Editing a nanobody against a type 1 fimbrial protein from Dyella

Target, the Dyella type 1 fimbrial protein or possibly one domain of it: MGTHMNSEMTGPDTFTSATGFSISLNDCPAGMDSIQYQIDPVTSVVNSANSVVALDGSSTATGVGIQLLDNKGTAALPLSTPITFHGYNQNVGGNYSIPLKARYYQTGDRVGAGKANTSVTFTMAYD

Starting nanobody: QVQLVESGGGSVQAGGSLRLSCAASGSISSFNMVGWYRQAPGKQRELVAAIFALGGTNYADFVKGRFTISRDNAKNTVYLQMNSLKPEDTAVYYCKAISSRVPIGGDIPDYWGQGTQVTVSS

Co-folded model of the target and the binder:
């Protein structure tokens, strides 16, 4: 995600346009009933209902967090809980991509512009 | 910054065994996947075996039970035990790891080792 801050965030609980990203699943085995994944924040959760996480320690922006979203950009991505990946073909396994979206989310009364980055822990589980 | 160092390659006669090691500079529990790939001259790099963070393994069809991937978290090392080696197993073997840490807006980091040569003579 690039810096995309000032014209779209007009007060607390406002946000920028969502930007797509994806998580690659490589060389998955065939024959599992399902693949699940879990996203855990590395930083604190600023707004749990909306899946907004704090920026990392390298960031200089203020009053803003990063909201994690599903691939349509309409629902908050559940954190710290398993999510079923529906694109898995158990007959062949192989390579997949989990499409997701994220956006800057205003958490304070004012946004201070700057570098705004975070990361998450991604964990796979097989059933 | 993660570094992967392969070792254990060499020359063996057909039917022989080798054990490859992939030592990581960080904790291997911080990777979603560690895999062994191979590349013979003029061929594309292909998966041999992969082991995943929460368990589970994936083996290429040509392995047919001859190779076993395993890990030792205490030594931050993933192994490939290669038995019943055939001349067609001759290749450079590479270790690959995929991080569990995903920077938002960036690419998932993956890491490759330098490769270790395996030569199987008939």
């Amino acid at each position: 995600m690039g810096t995309h801050m000032n014209s779209e965030m007009t007060g607390p609980d406002t946000f920028t346009s969502a930007t797509g990203f994806s998580i690659s699943l490589n060389d998955c085995p065939a024959g599992m009933d399902s693949i699940q994944y879990q996203i855990d924040p590395v930083t604190s959760v600023v707004n749990s209902a909306n899946s907004v996480v704090a920026l990392d320690g390298s960031s200089t922006a203020t009053g803003v967090g990063i909201q994690l979203l599903d691939n349509k950009g309409t629902a908050a991505l559940p954190l710290s809980t398993p999510i079923t990946f529906h694109g898995y073909n158990q007959n062949v396994g192989g390579n997949y991509s989990i499409p997701l979206k994220a956006r800057y989310y205003q958490t304070g009364d004012r946004v201070g512009a700057g570098k705004a980055n975070t990361s998450v822990t991604f964990t796979m589980a097989y059933d | 910054q993660v570094q992967l160092v392969e070792s254990g390659g060499g020359s063996v006669q057909a039917g022989g065994s080798l054990r490859l090691s992939c030592a990581a500079s960080g904790s291997i529990s911080s990777f979603n996947m560690v895999g062994w790939y191979r590349q013979a001259p003029g061929k594309q790099r292909e998966l041999v075996a992969a082991i995943f963070a929460l368990g589970g393994t994936n083996y290429a069809d040509f392995v047919k039970g001859r190779f076993t991937i395993s890990r030792d978290n205490a030594k931050n090392t993933v192994y490939l035990q290669m038995n019943s080696l055939k001349p067609e197993d001759t290749a450079v073997y590479y270790c690959k790891a995929i991080s569990s840490r995903v920077p938002i807006g960036g690419d998932i980091p993956d890491y490759w080792g330098q490769g270790t040569q395996v030569t199987v003579s008939s």

The site lay mainly along the target's strands Phe21 to Ser24 and Ser119 to Tyr126, with the loop from Asn26 to Pro29 at one end. The nanobody's CDR3 ran alongside like an added strand, its Ser100, Val102 and Ile104 pairing backbone to backbone with target Phe122, Val120 and Thr118. CDR2 and the framework residues Tyr37 and Leu47 met the target loop. Numbering is sequential along each chain and follows no antibody scheme. None of these nanobodies was made or tested, so every structure and outcome is a prediction.

Each trial was built on the best design so far, called the reference, and compared with it.

Trial 1, N32I in CDR1, scored level with the starting design and was not kept. Asn32 had rested against target Phe122 and hydrogen-bonded to its backbone. Isoleucine preserved the packing but has no polar side-chain group to make the bond. Either that bond contributed little, or the extra nonpolar surface made up for it.

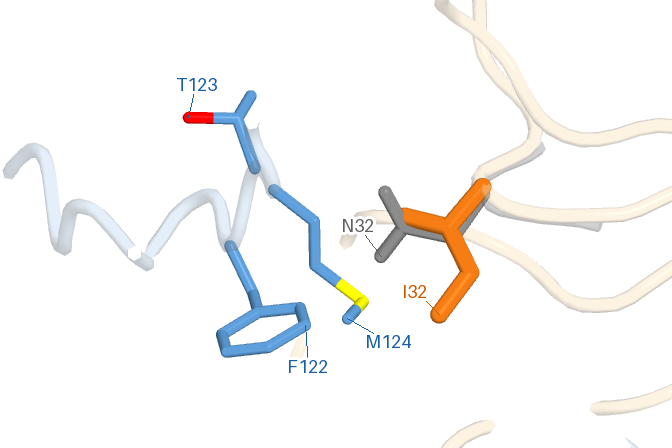
N32I beside target Phe122, Thr123 and Met124, with the old side chain in gray, the new one in orange and the target residues in blue. In every panel, a dashed line is a polar contact in that particular model; only those that persist from model to model count as bonds in the text.

In trial 2, P103I in CDR3 decreased predicted affinity, so the proline stayed. Both residues only grazed target Thr118 and Ser119, and the contacts do not explain the loss. Proline restricts the backbone and may have helped hold CDR3 in shape.

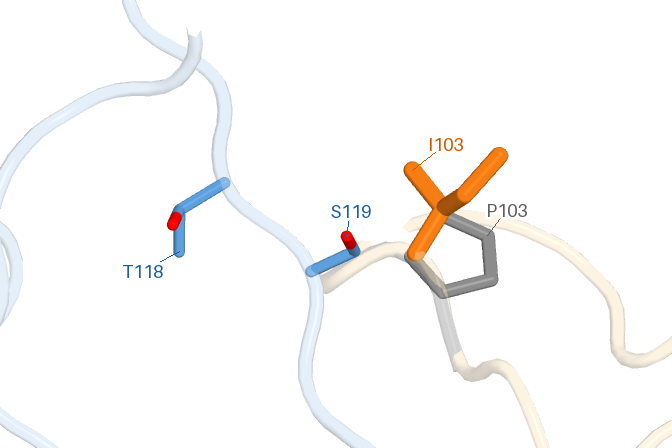
P103I with target Thr118 and Ser119.

Trial 3, S100R in CDR3, scored above the reference and replaced it. Serine had offered only its backbone pairing with target Phe122. Arginine retained this, laid its long side chain against target Thr121 and Thr123, and hydrogen-bonded to Thr123. The gain probably came from reaching these threonines, which offer both a methyl group for packing and a hydroxyl for bonding.

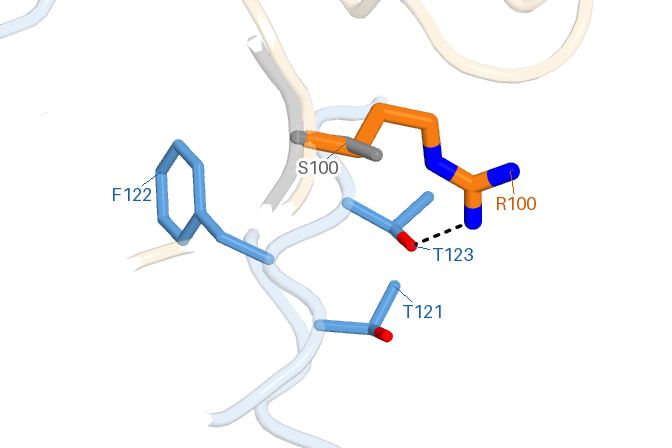
S100R with target Thr121, Phe122 and Thr123.

Trial 4, T57V in CDR2, left predicted affinity about the same and was set aside. Threonine and valine are similar in shape, and each made only glancing contact with target Pro29. At this edge of the interface, trading a hydroxyl for a methyl apparently mattered little.

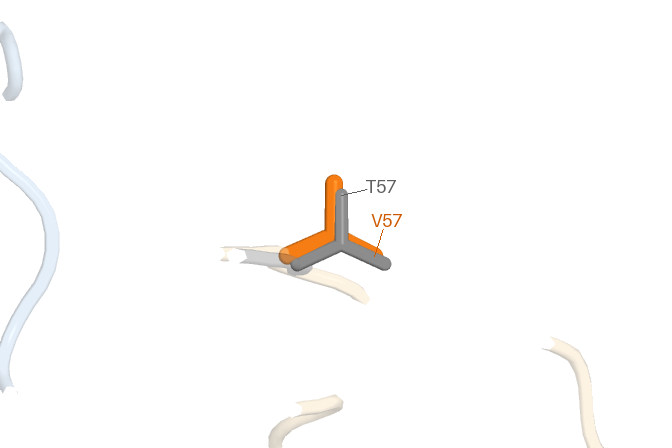
T57V, with no target residue near enough to be drawn.

With I104N in CDR3, trial 5 scored far below the reference. Ile104 had nestled among target Phe21, Leu68, Thr118 and Val120 while pairing with the Thr118 backbone. The asparagine variant could not be placed on the target with confidence, so its contacts are unknown. A polar amide is costly to bury in such a largely hydrophobic patch, and the edit probably removed an anchor for CDR3. Ile104 was retained.

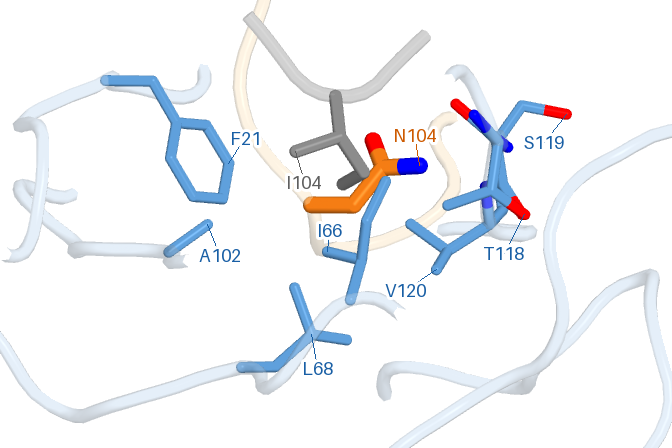
I104N laid onto the earlier design's pose, among target Phe21, Ile66, Leu68, Ala102, Thr118, Ser119 and Val120.

Trial 6, F52K in CDR2, was inferior by the score and was dropped. The phenylalanine ring had lain against target Pro29 and Tyr126, whereas lysine held only Tyr126. Binder Arg100 also lost its packing against target Thr123. Proline and tyrosine rings make good partners for an aromatic face, and a flexible, charged chain seems to have been a poor substitute.

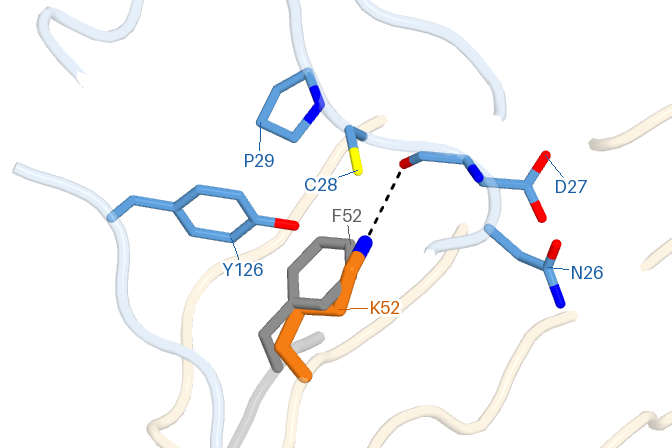
F52K with target Asn26 to Pro29 and Tyr126.

Trial 7, F52Y/G106S, increased predicted affinity, and both edits joined Arg100 in the reference. Tyr52 kept the ring contacts with target Pro29 and Tyr126 and added a hydrogen bond to the backbone of target Asp27. In CDR3, Gly106 had made no lasting contact, and Ser106 only brushed target Phe21 and Ser22. Its unedited neighbour Asp107, however, now settled against target Ile23 and hydrogen-bonded to the backbone and side chain of target Ser24. Replacing a flexible glycine may have steadied that stretch, but neither edit was tried alone, so the credit cannot be divided.

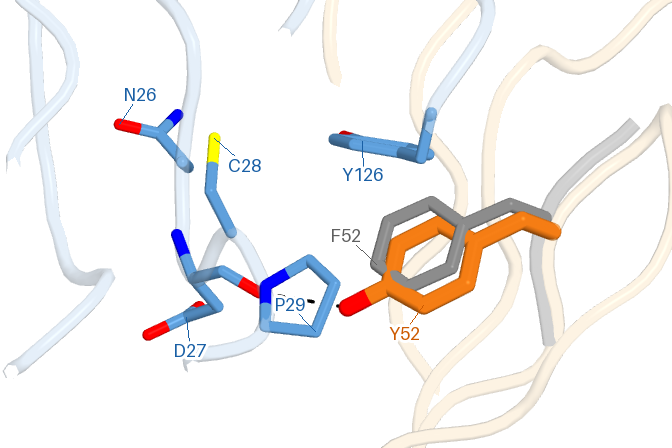
F52Y with target Asn26 to Pro29 and Tyr126.

Y52R/D107R, in trial 8, made the nanobody less likely to bind, by the model, and was discarded. Arg52 hydrogen-bonded to target Tyr126 and the backbones of Asn26 and Asp27, and lay against Met124 and Tyr126, but gave up Pro29. Arg107 lost the aspartate's hold on target Ile23 and Ser24. Elsewhere, binder Leu54 gained contact with target Thr123, while binder Ile108 came away from target Phe122. The losses in CDR3 may have outweighed the new bonds in CDR2, though either edit could have contributed.

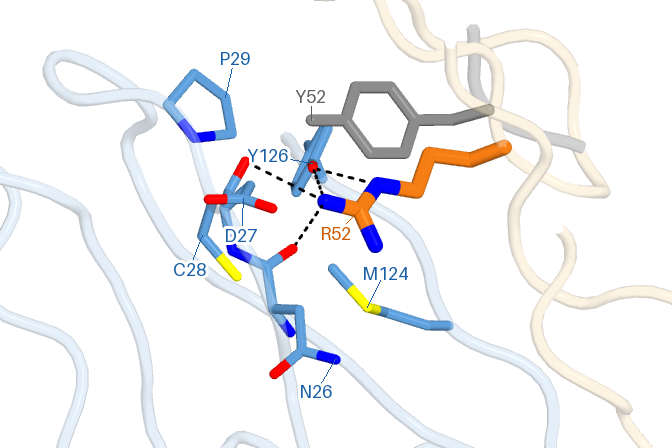
Y52R with target Asn26 to Pro29, Met124 and Tyr126.

Trial 9, V34I in CDR1, scored on a par with the reference, which stayed as it was. Neither side chain made steady contact with the target, so the added carbon had no evident job at the interface.

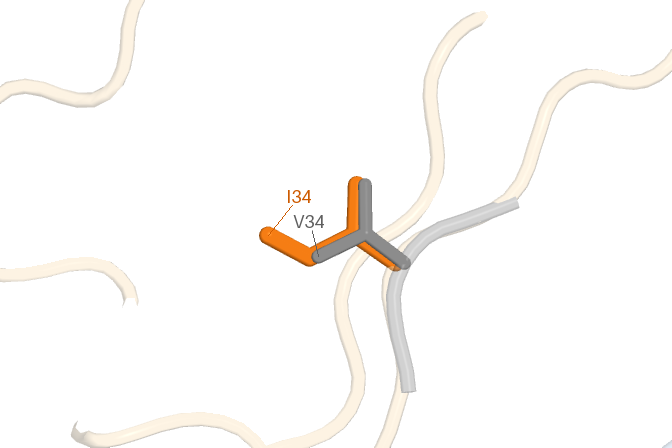
V34I, with no target residue close enough to show.

In trial 10, G105R/D107N in CDR3 sharply decreased predicted affinity and was rejected. Gly105 had just skimmed target Phe21, and Arg105 made fuller contact with it and with target Met1. Asn107, though nearly the shape of aspartate, no longer engaged target Ile23 or Ser24, and binder Ile108 again lost target Phe122. Both replacements of Asp107 had thus come with the same losses, suggesting that its carboxylate suited the hydrogen-bond donors of Ser24. Each came with another edit, however, and here removing Gly105 may also have strained the loop.

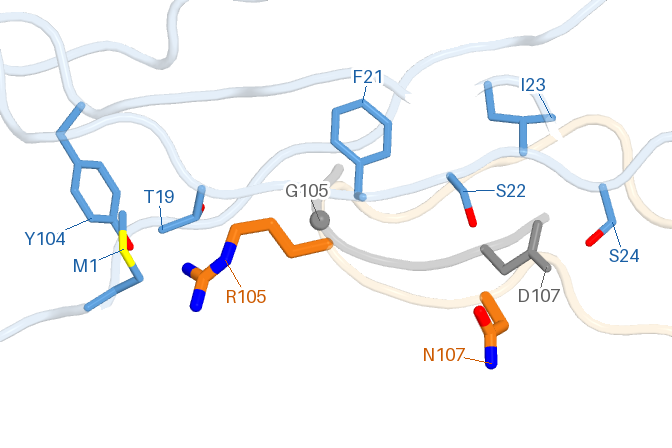
G105R/D107N with target Met1, Thr19, Phe21 to Ser24 and Tyr104.

Trial 11, A53L in CDR2, was superior by the score and became the reference. Alanine had made no steady contact, while leucine lightly touched target Thr123. The adjacent binder Leu54 also regained the packing against Thr123 that it had shown at the start. The benefit may therefore have been indirect, with the larger side chain adjusting how CDR2 sat against the strand.

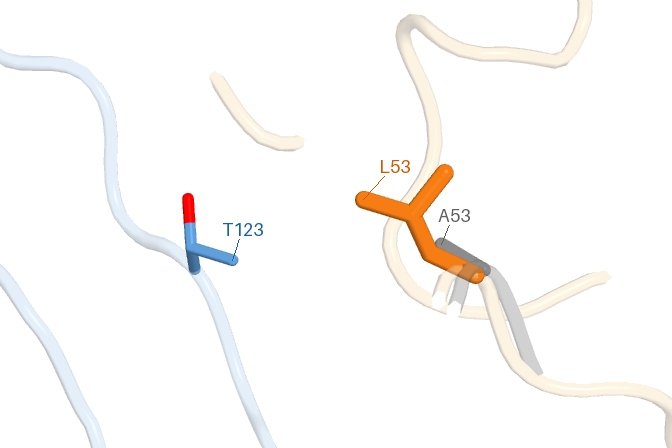
A53L with target Thr123.

Trial 12 repeated V34I on this new reference, and predicted affinity was again essentially unchanged. The edit in CDR2 had not brought position 34 into contact with the target as either residue, and valine remained.

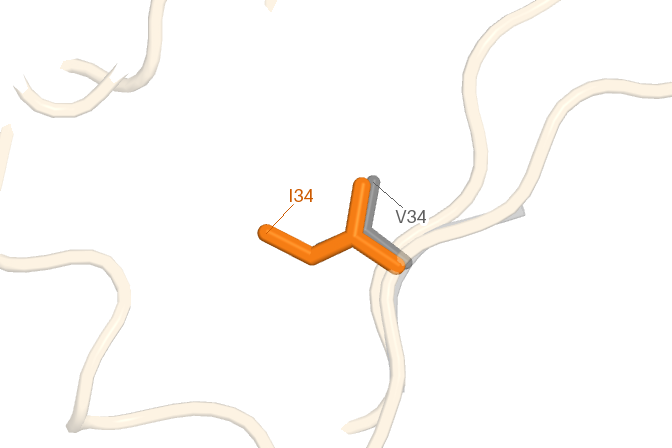
V34I in trial 12, with no target residue within drawing range.

Trial 13, the reversion R100S, scored below the reference, so arginine stayed. Serine still paired with the backbone of target Phe122, but the packing against target Thr121 and the hydrogen bond to Thr123 disappeared. Binder Asn32 also stopped packing against target Met124. This agreed with trial 3 and indicated that the arginine side chain still mattered after the intervening edits.

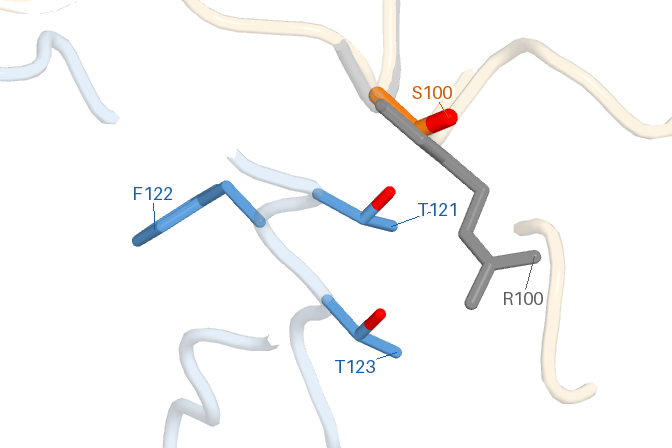
R100S with target Thr121, Phe122 and Thr123.

M33H in CDR1, in trial 14, left the nanobody far less likely to bind, by the model, and was not carried forward. Met33 had only light contact with target Asn26 and Asp27, yet with histidine the whole pose shifted, leaving His33 grazing target Thr123. Binder Tyr37 moved against target Tyr126, and binder Ile98 and Arg100 bonded to the backbones of target Met124 and Ser24, respectively. Binder Asn32 lost its bonds to the Phe122 and Met124 backbones, along with its packing against Met124. Methionine's own slight contacts do not explain so large an effect. Its flexible chain may have fitted a space that a rigid, polar ring could not.

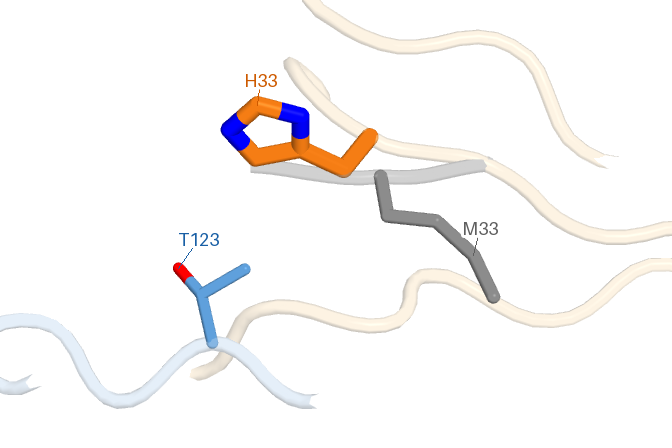
M33H with target Thr123, the old binder laid onto the new pose.

Trial 15, L54I/I108V, scored about even with the reference and was not adopted. In CDR2, Ile54 exchanged leucine's contact with target Thr123 for packing against Ala125 and backbone pairing with Tyr126, while binder Asn58 lost its bond to the backbone of target Asp27. In CDR3, Ile108 had sat against target Ile23 and Phe122, but the shorter valine scarcely reached them or Ser24. Gains and losses may have cancelled, although the edits were not tried separately.

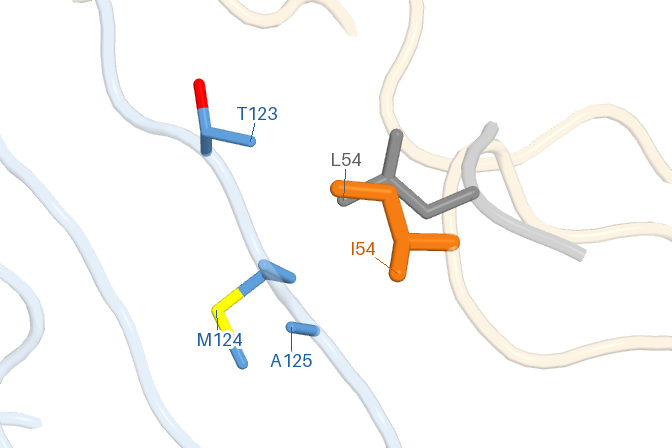
L54I with target Thr123, Met124 and Ala125.

The best design overall was the one from trial 11, carrying F52Y/A53L/S100R/G106S. It scored far above the start, and its interface was predicted with confidence.

Final nanobody: QVQLVESGGGSVQAGGSLRLSCAASGSISSFNMVGWYRQAPGKQRELVAAIYLLGGTNYADFVKGRFTISRDNAKNTVYLQMNSLKPEDTAVYYCKAISRRVPIGSDIPDYWGQGTQVTVSS

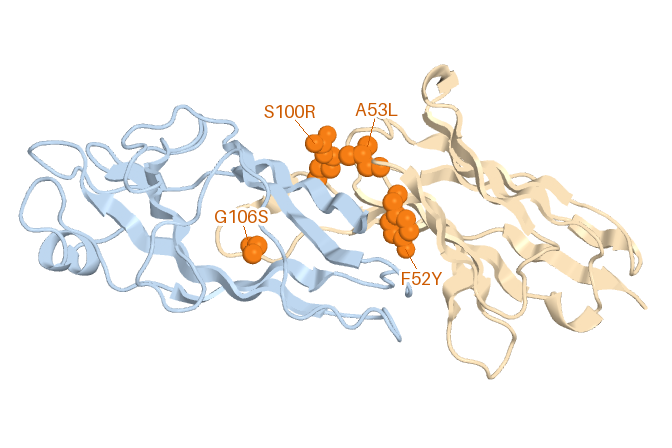
The whole final complex, with the target in pale blue, the binder in pale orange and the side chains that differ from the start as orange spheres.

Against this target, the predictions favored a CDR3 that paired its backbone with target Thr118, Val120 and Phe122 and covered the nearby hydrophobic surface with Val102, Ile104 and Ile108. They preferred arginine to serine at binder position 100, where it reached target Thr121 and Thr123. The best designs also had Asp107 bonded to target Ser24, a contact that appeared when Tyr52 and Ser106 arrived together.

At the other end of the site, they favored an aromatic residue at binder position 52 against target Pro29 and Tyr126, and leucine over alanine at 53. Binder Tyr37, Tyr52 and Asn58 supplied hydrogen bonds to target Asp27, while binder Asn32 bonded to the strand backbone.

The single edits to avoid were a polar amide at binder position 104 and histidine at 33, followed by lysine at 52 and isoleucine in place of Pro103. Replacing Asp107 also looked risky, though only on the evidence of paired edits. Conservative edits at 34 and 57 made little difference, but Met33 and Pro103 showed that a residue with little target contact could still matter to predicted affinity.